Single and paired edits to a nanobody directed at a CopG domain protein

The starting design is a 115-residue nanobody (VHH) with no well-defined position on its target, a ribbon-helix-helix CopG domain-containing protein from Lachnospiraceae. All structures and binding effects described here are computed, and none has been measured.

Target sequence: MKATSFRINRTLKEMEEEIIKRNDVTKASIHRKAIRNFYEDSDHKIMDKFLIKEKKSPNYVERKEKESVYLSEEMEKMLQEIAGENNCNISTVFFYALTIYVTREYSHL

Starting nanobody sequence: QVQLVESGGGLVQAGGSLRLSCAASGFTFSSNVMAWYRQAPGKEREWVAAINSDGSHAKYADSVKGRFTISRDNAKNTVYLQMNSLKPEDTAVYYCYVLLYGEYWGQGTQVTVSA

Predicted complex (target, then binder):
């Protein structure tokens, strides 16, 4: 287990908190499921907007909120593999994977 | 392509009510979470409420809980914010919001609550 933090946006954080409360789950379990679900998806393509690194760009997807993450070796390998496929860093992969998982889970509360 | 258009803002006395509407287009509205944010002068934009895709579940910021109600009409691609018992501190520009594969904001509608 490796402790780290990644940046996400405020709405995603609020939705995640509600999933935790309503479904009686942990933040760690949400992170594991989000990463695994994206890894097992047949399509690992990350949208171009998420790959923009220049924070001043009008197309940059804002991620100002810190998200504390405990990464297992398995989770880190999954993120690194997808990051290599998209030529991006693992924080971008995490944010994208979490966005897909959390918005879907919240939409069905 | 994604468009969010707010309406229904205005000037109201403290204790009054307003209902905001947000007409959405350019994405599958009925499959997505919708939210409202607000921004008071000199302050950062703050989250107000969110509603799940079929409208069965909503969450609110503590400062508006019990006074504001978010709702949606998926047949009309519209999300609403009913604001009751308005206070001067509710004065802000109110924004409709959706998180798809990016953040999308409406132009905002001004709400001004006079003492």
């Amino acid at each position: 287990m490796k402790a780290t933090s990644f940046r996400i946006n405020r709405t995603l954080k609020e939705m995640e908190e509600e999933i935790i409360k309503r479904n009686d789950v942990t933040k760690a379990s949400i992170h594991r499921k989000a990463i695994r679900n994206f890894y097992e998806d047949s399509d690992h393509k990350i949208m171009d907007k998420f790959l923009i690194k220049e924070k001043k760009s009008p197309n940059y997807v804002e991620r100002k909120e810190k998200e504390s993450v405990y990464l297992s070796e398995e989770m880190e390998k999954m993120l690194q593999e997808i990051a290599g496929e998209n030529n991006c860093n693992i924080s971008t992969v995490f944010f994208y994977a979490l966005t897909i998982y959390v918005t879907r889970e919240y939409s069905h509360l | 392509q994604v468009q969010l258009v707010e309406s229904g803002g205005g000037l109201v006395q403290a204790g009054g009510s307003l209902r905001l509407s947000c007409a959405a287009s350019g994405f599958t509205f009925s499959s997505n979470v919708m939210a409202w944010y607000r921004q008071a002068p000199g302050k950062e934009r703050e989250w107000v409420a969110a509603i799940n895709s079929d409208g069965s579940h909503a969450k609110y910021a503590d400062s508006v809980k019990g006074r504001f109600t978010i709702s949606r009409d998926n047949a009309k691609n519209t999300v609403y914010l009913q604001m009751n018992s308005l206070k001067p501190e509710d004065t802000a520009v109110y924004y409709c919001y959706v998180l798809l594969y990016g953040e999308y904001w409406g132009q905002g509608t001004q709400v001004t609550v006079s003492a």

Residues are numbered sequentially along each chain, not by an antibody scheme. Every edit is in the nanobody, whose binding loops are CDR1, CDR2 and CDR3. Each mutant is made from, and compared with, the best design so far.

Mutant 1 changes tyrosine 97 to leucine in CDR3. With the starting design unplaced, the tyrosine has no assignable contacts. Predicted binding is reduced, and the edit is dropped. The mutant is also unplaced, so no contact explains the cost of losing the aromatic ring and its hydroxyl.

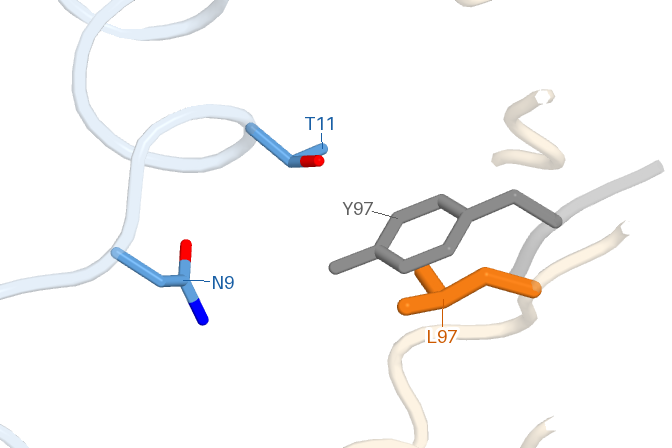
Tyrosine 97 to leucine near target Asn9 and Thr11, with the old side chain in gray, the new one in orange and target residues in blue. The close-ups each come from a single predicted structure, whose polar contacts are dashed; a bond that most other predictions lack is treated as absent in the text.

Mutant 2 changes histidine 57 to arginine, at a CDR2 position that likewise has no known partner. Predicted binding is essentially unchanged, and the starting design stays. A longer, positively charged side chain here does not settle the nanobody on the target.

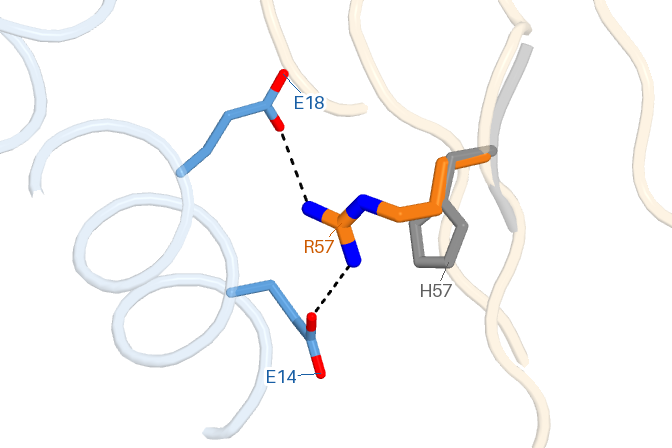
Histidine 57 to arginine near target Glu14 and Glu18, with the old binder laid onto the new pose.

Mutant 3 changes glycine 102 to threonine in CDR3, where the glycine has no defined contacts. The edit is predicted to be highly advantageous, and this becomes the best design so far. The nanobody now takes a definite position, with Thr102 against target Met47 and Phe50. Threonine probably supplies a small packing surface that glycine lacks, and it may also make the loop less flexible.

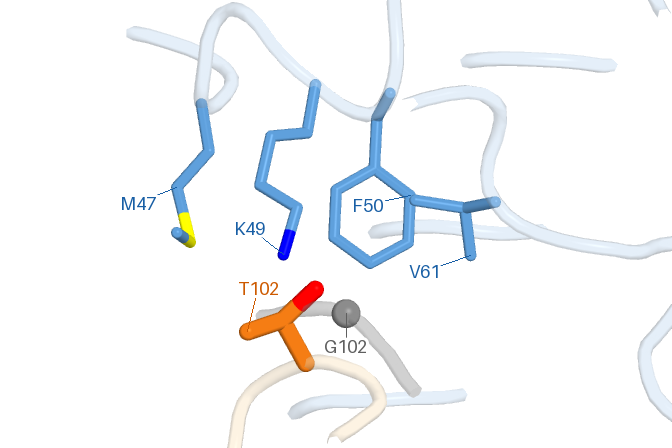
Glycine 102 to threonine, with target Met47, Lys49, Phe50 and Val61.

Mutant 4 combines alanine 35 to histidine in CDR1 with threonine 102 to tryptophan. The alanine only grazes target Thr11, while the threonine rests on target Met47 and Phe50. By the model, this mutant is far less likely to bind, and it is discarded. It has no reliable placement. Both replacements are much larger and could crowd the interface, but their effects cannot be separated.

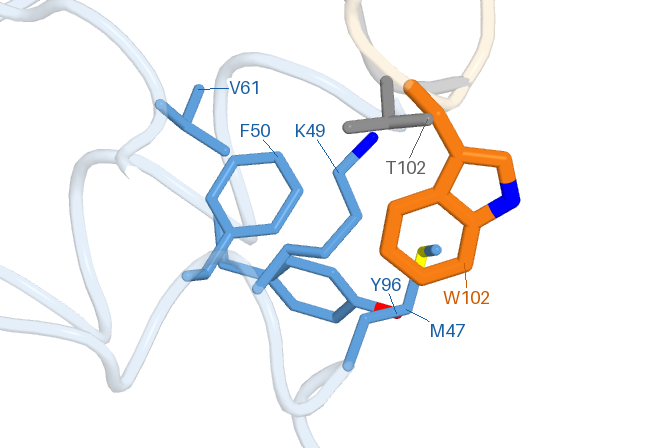
Threonine 102 to tryptophan laid onto the earlier design's pose, with target Met47, Lys49, Phe50, Val61 and Tyr96.

Mutant 5 changes serine 31 to isoleucine in CDR1. The serine lightly brushes target Tyr106 and Ser107. Predicted binding is sharply reduced, so the serine stays. The model can no longer place the nanobody, a larger effect than such faint contacts would explain.

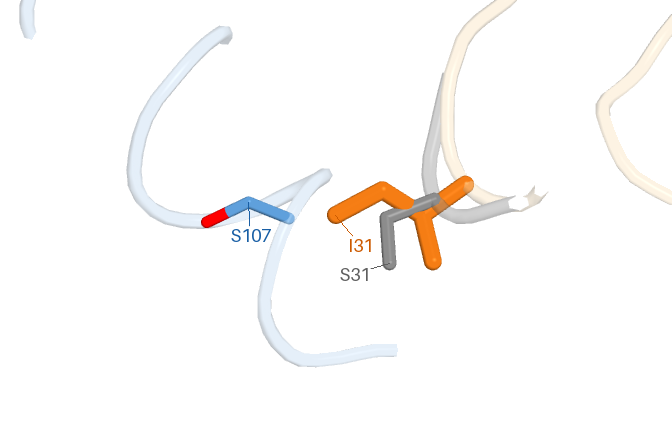
Serine 31 to isoleucine beside target Ser107.

Mutant 6 changes threonine 102 to isoleucine, again replacing the side chain that meets target Met47 and Phe50. The edit is predicted to be severely damaging and is not kept. The defined binding position disappears. Both residues branch at the beta carbon, so branching alone is not enough; the site may need threonine's smaller size or its hydroxyl.

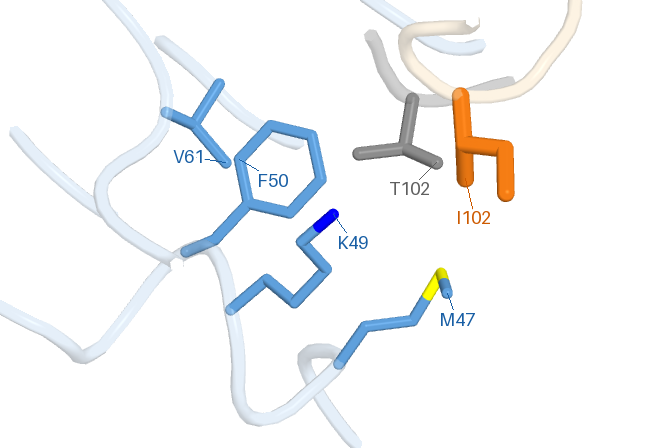
Threonine 102 to isoleucine, with target Met47, Lys49, Phe50 and Val61.

Mutant 7 changes alanine 35 to asparagine, where the alanine makes marginal contact with target Thr11. The model finds this mutant much less likely to bind, and the alanine is retained. No dependable complex emerges. As with histidine, a larger polar group may not fit where a methyl does.

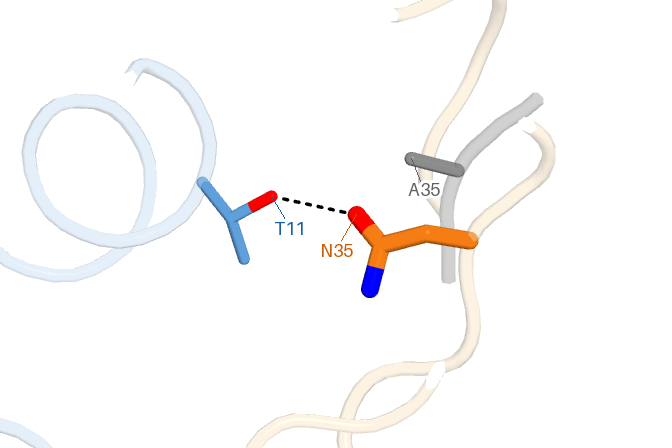
Alanine 35 to asparagine near target Thr11.

Mutant 8 pairs valine 33 to serine with alanine 35 to glutamate, both in CDR1. The valine lies against target Thr11, Met15 and Tyr106, and the alanine just reaches Thr11. Predicted binding is greatly reduced, and neither edit is kept. The nanobody again lacks a settled position. Losing the valine's nonpolar surface and adding a charge nearby are both plausible causes.

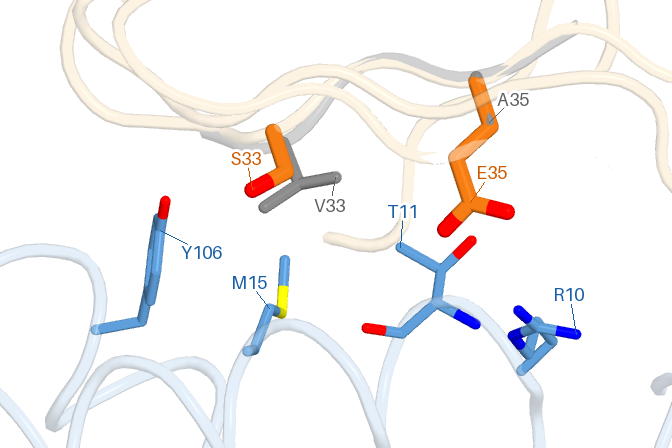
Valine 33 to serine and alanine 35 to glutamate laid onto the earlier design's pose, with target Arg10, Thr11, Met15 and Tyr106.

Mutant 9 changes serine 53 to aspartate in CDR2. The serine sits against target Tyr106 and shares a backbone hydrogen bond with it. This edit is predicted to be very damaging and is set aside. The placement becomes uncertain, perhaps because a carboxylate is hard to accommodate against the tyrosine and near target Glu18.

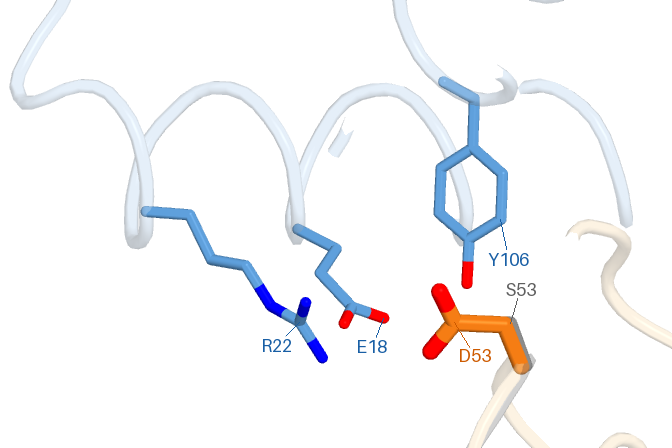
Serine 53 to aspartate laid onto the earlier design's pose, with target Glu18, Arg22 and Tyr106.

Mutant 10 changes lysine 59 to arginine in CDR2. The lysine lies along target Glu14 and forms salt bridges with Glu14 and Glu17. Predicted binding is improved, and the best design so far now carries Arg59 and Thr102. The arginine keeps the Glu14 contacts but loses the Glu17 bridge and approaches the like charge of target Arg10. Nanobody Arg45 also loses a backbone hydrogen bond to target Lys64. Arginine's broad guanidinium group may pair better with this acidic helix, but the contacts alone do not explain the gain.

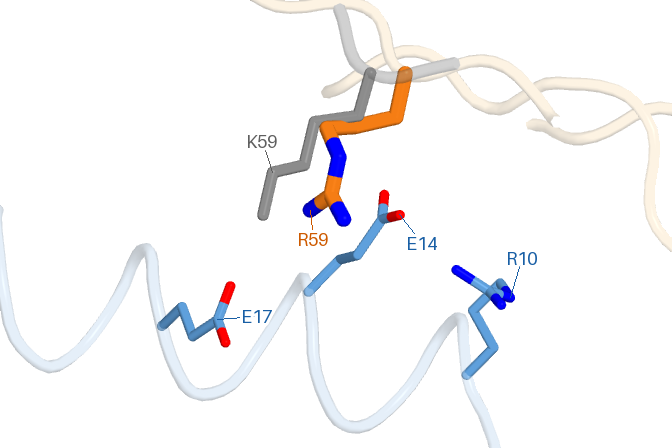
Lysine 59 to arginine, with target Arg10, Glu14 and Glu17.

Mutant 11 combines serine 31 to glutamine with tyrosine 97 to arginine. The serine now contacts target Ser107, and the tyrosine hydrogen bonds to target Asn9 and rests on Thr11. The pair is predicted to be strongly damaging and is dropped. No clear placement remains. Losing the tyrosine's contacts is a plausible cause, consistent with mutant 1, although the glutamine may contribute.

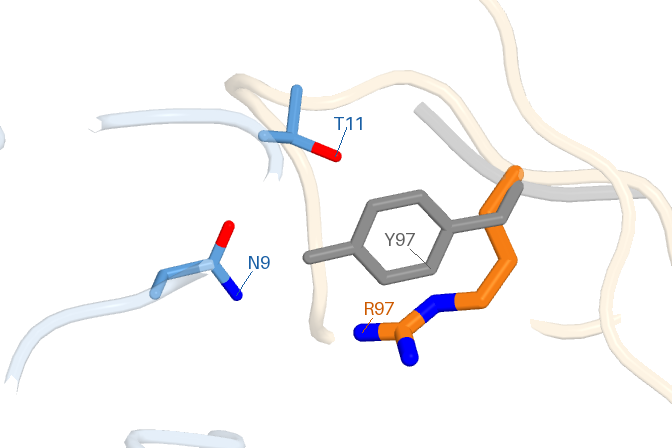
Tyrosine 97 to arginine laid onto the earlier design's pose, with target Asn9 and Thr11.

Mutant 12 changes leucine 99 to phenylalanine in CDR3. The leucine touches target Asn9, Thr11, Leu12 and Thr103. The edit is predicted to be tolerated, with no clear gain, and is not adopted. The ring keeps Asn9, Thr11 and Leu12 and exchanges Thr103 for Val61, Phe95 and Thr99. Nanobody Tyr101 gains contact with target Thr103, and Thr102 with target Phe50. However, nanobody Val33 leaves target Met15, Tyr97 leaves target Thr11, and Leu100 loses its backbone hydrogen bond to target Thr103. The gains and losses may cancel.

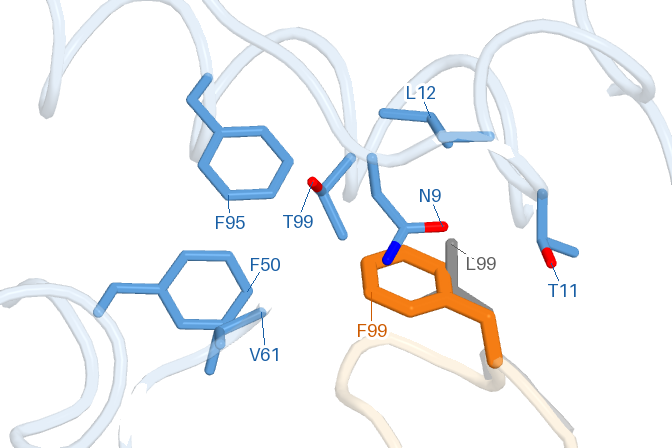
Leucine 99 to phenylalanine, with target Asn9, Thr11, Leu12, Phe50, Val61, Phe95 and Thr99.

Mutant 13 pairs asparagine 52 to serine with aspartate 54 to leucine in CDR2. The asparagine contacts and hydrogen bonds to target Glu18, and the aspartate forms a salt bridge with target Arg22. Predicted binding is reduced by a wide margin, and both edits are discarded. The serine only skims target Glu18 and Tyr106, and the leucine hardly reaches Arg22. The lost polar pairings probably outweigh the return of the bond between nanobody Arg45 and target Lys64, though their separate shares are unknown.

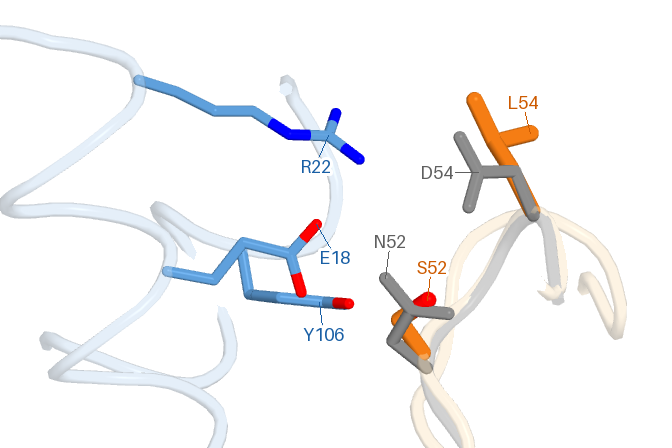
Asparagine 52 to serine and aspartate 54 to leucine, with target Glu18, Arg22 and Tyr106.

Mutant 14 changes serine 31 to valine, at the contact with target Ser107. By the model, the mutant is less likely to bind, and it is not kept. Valine meets the same residue and finds no new partner, so the contacts give no clear reason for the decline.

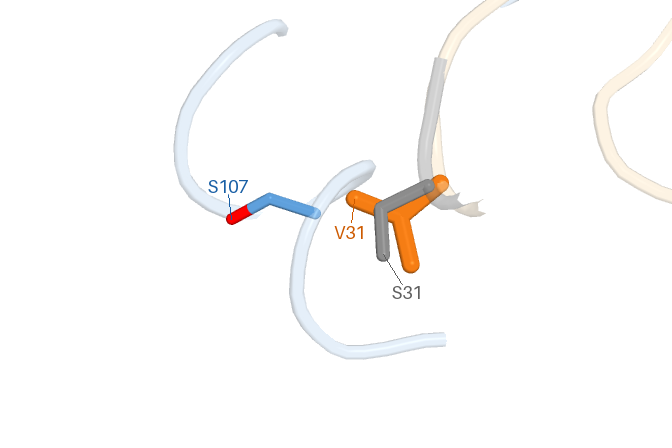
Serine 31 to valine beside target Ser107.

Mutant 15 repeats serine 31 to isoleucine, now with Arg59 present and the serine against target Ser107. Predicted binding is reduced, and the best design so far stands. Unlike in mutant 5, the nanobody holds its place: the isoleucine contacts Ser107, and nanobody Arg45 regains its bond to target Lys64. These contacts do not account for the loss.

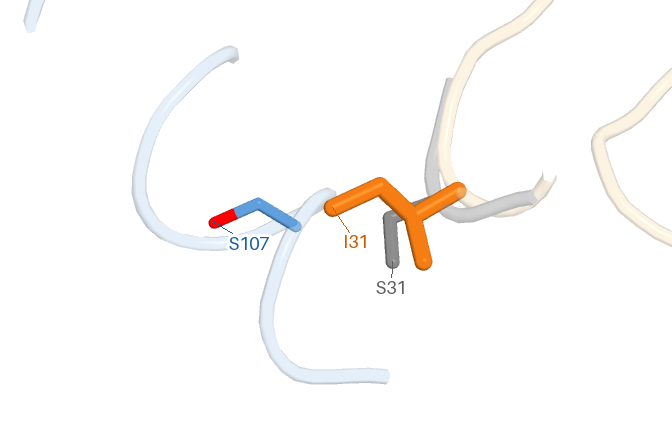
Serine 31 to isoleucine in the Arg59 design, beside target Ser107.

Mutant 16 combines leucine 99 to phenylalanine with leucine 100 to phenylalanine. Leu99 touches target Asn9, Thr11, Leu12 and Thr103, and Leu100 has a backbone hydrogen bond to Thr103. The model makes this mutant far less likely to bind, and it is dropped. The nanobody shifts, leaving Phe99 on target Asn9, Thr11, Leu12 and Met15, and Phe100 without a stable partner. CDR1 and CDR2 gain contacts with target Ser107 and Leu109, but nanobody Val33 leaves target Thr11 and Met15, and nanobody Glu44 loses a salt bridge with target Lys64. Since Phe99 alone is tolerated, the second ring, by itself or beside the first, is the likely cause.

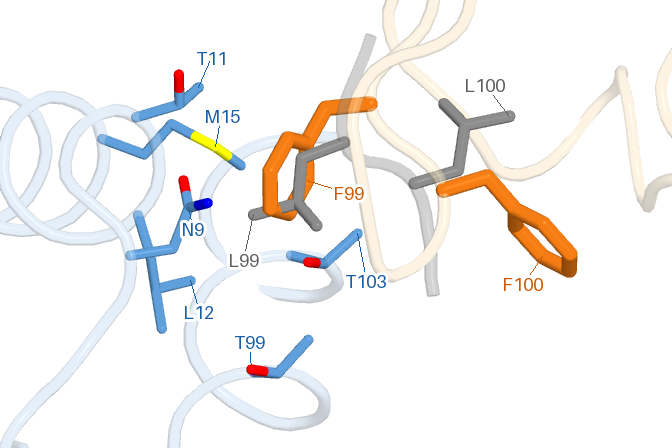
Leucine 99 to phenylalanine and leucine 100 to phenylalanine, with target Asn9, Thr11, Leu12, Met15, Thr99 and Thr103.

Mutant 17 combines serine 31 to isoleucine with leucine 99 to phenylalanine. The serine contacts target Ser107, and the leucine contacts target Asn9, Thr11, Leu12 and Thr103. Predicted binding is improved, and both edits are carried forward. Ile31 stays on Ser107, Phe99 touches target Asn9, Thr11, Leu12, Val61, Phe95 and Thr99, and nanobody Tyr101 picks up target Thr103. Nanobody Tyr97 leaves target Thr11, and the hydrogen bonds from Leu100 to target Thr103 and from Glu103 to target Asn9 are lost. Neither edit helps alone, so the benefit appears to depend on the pair, for reasons the contacts do not reveal.

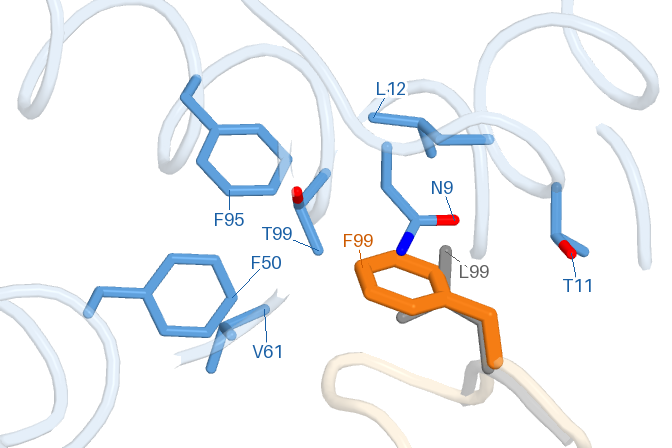
Leucine 99 to phenylalanine in mutant 17, with target Asn9, Thr11, Leu12, Phe50, Val61, Phe95 and Thr99.

Mutant 17 is the best design overall, differing from the start at Ile31, Arg59, Phe99 and Thr102. Its modelled interface is well defined, and its predicted binding is greatly improved over the starting design.

Final nanobody sequence: QVQLVESGGGLVQAGGSLRLSCAASGFTFSINVMAWYRQAPGKEREWVAAINSDGSHARYADSVKGRFTISRDNAKNTVYLQMNSLKPEDTAVYYCYVFLYTEYWGQGTQVTVSA

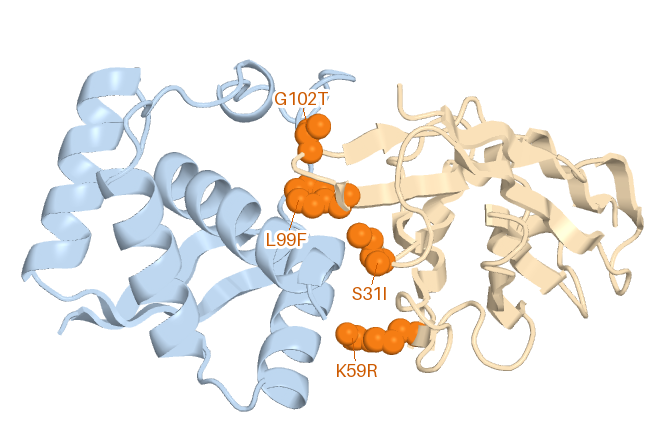
The whole final complex, with the target in pale blue, the nanobody in pale orange and side chains that differ from the start as orange spheres.

Against this target, the predictions favor a closely fitted CDR3. Position 102 does best with a small threonine against target Met47. Phenylalanine at 99 suits the largely nonpolar patch around target Leu12, Val61 and Phe95, but is an advantage only together with Ile31 at target Ser107. Nanobody Tyr97 supplies a hydrogen bond to target Asn9. Nanobody Tyr101, on target Ile100 and Thr103, and Glu103, at target Val61 and Glu62, also contribute contacts but are not varied here.

Outside CDR3, the predictions favor arginine at 59, which in the final model bridges both target Glu14 and Glu17 while framework Trp47 lies against target Arg10. They also favor keeping nonpolar Val33 on target Thr11 and Tyr106, small uncharged residues at 35 and 53, and the polar pair Asn52 and Asp54 facing target Glu18 and Arg22. They disfavor larger polar groups at 35, aspartate at 53, bulkier hydrophobic residues at 102, replacement of Tyr97, adjacent phenylalanines at 99 and 100, and a branched hydrophobic residue at 31 without Phe99.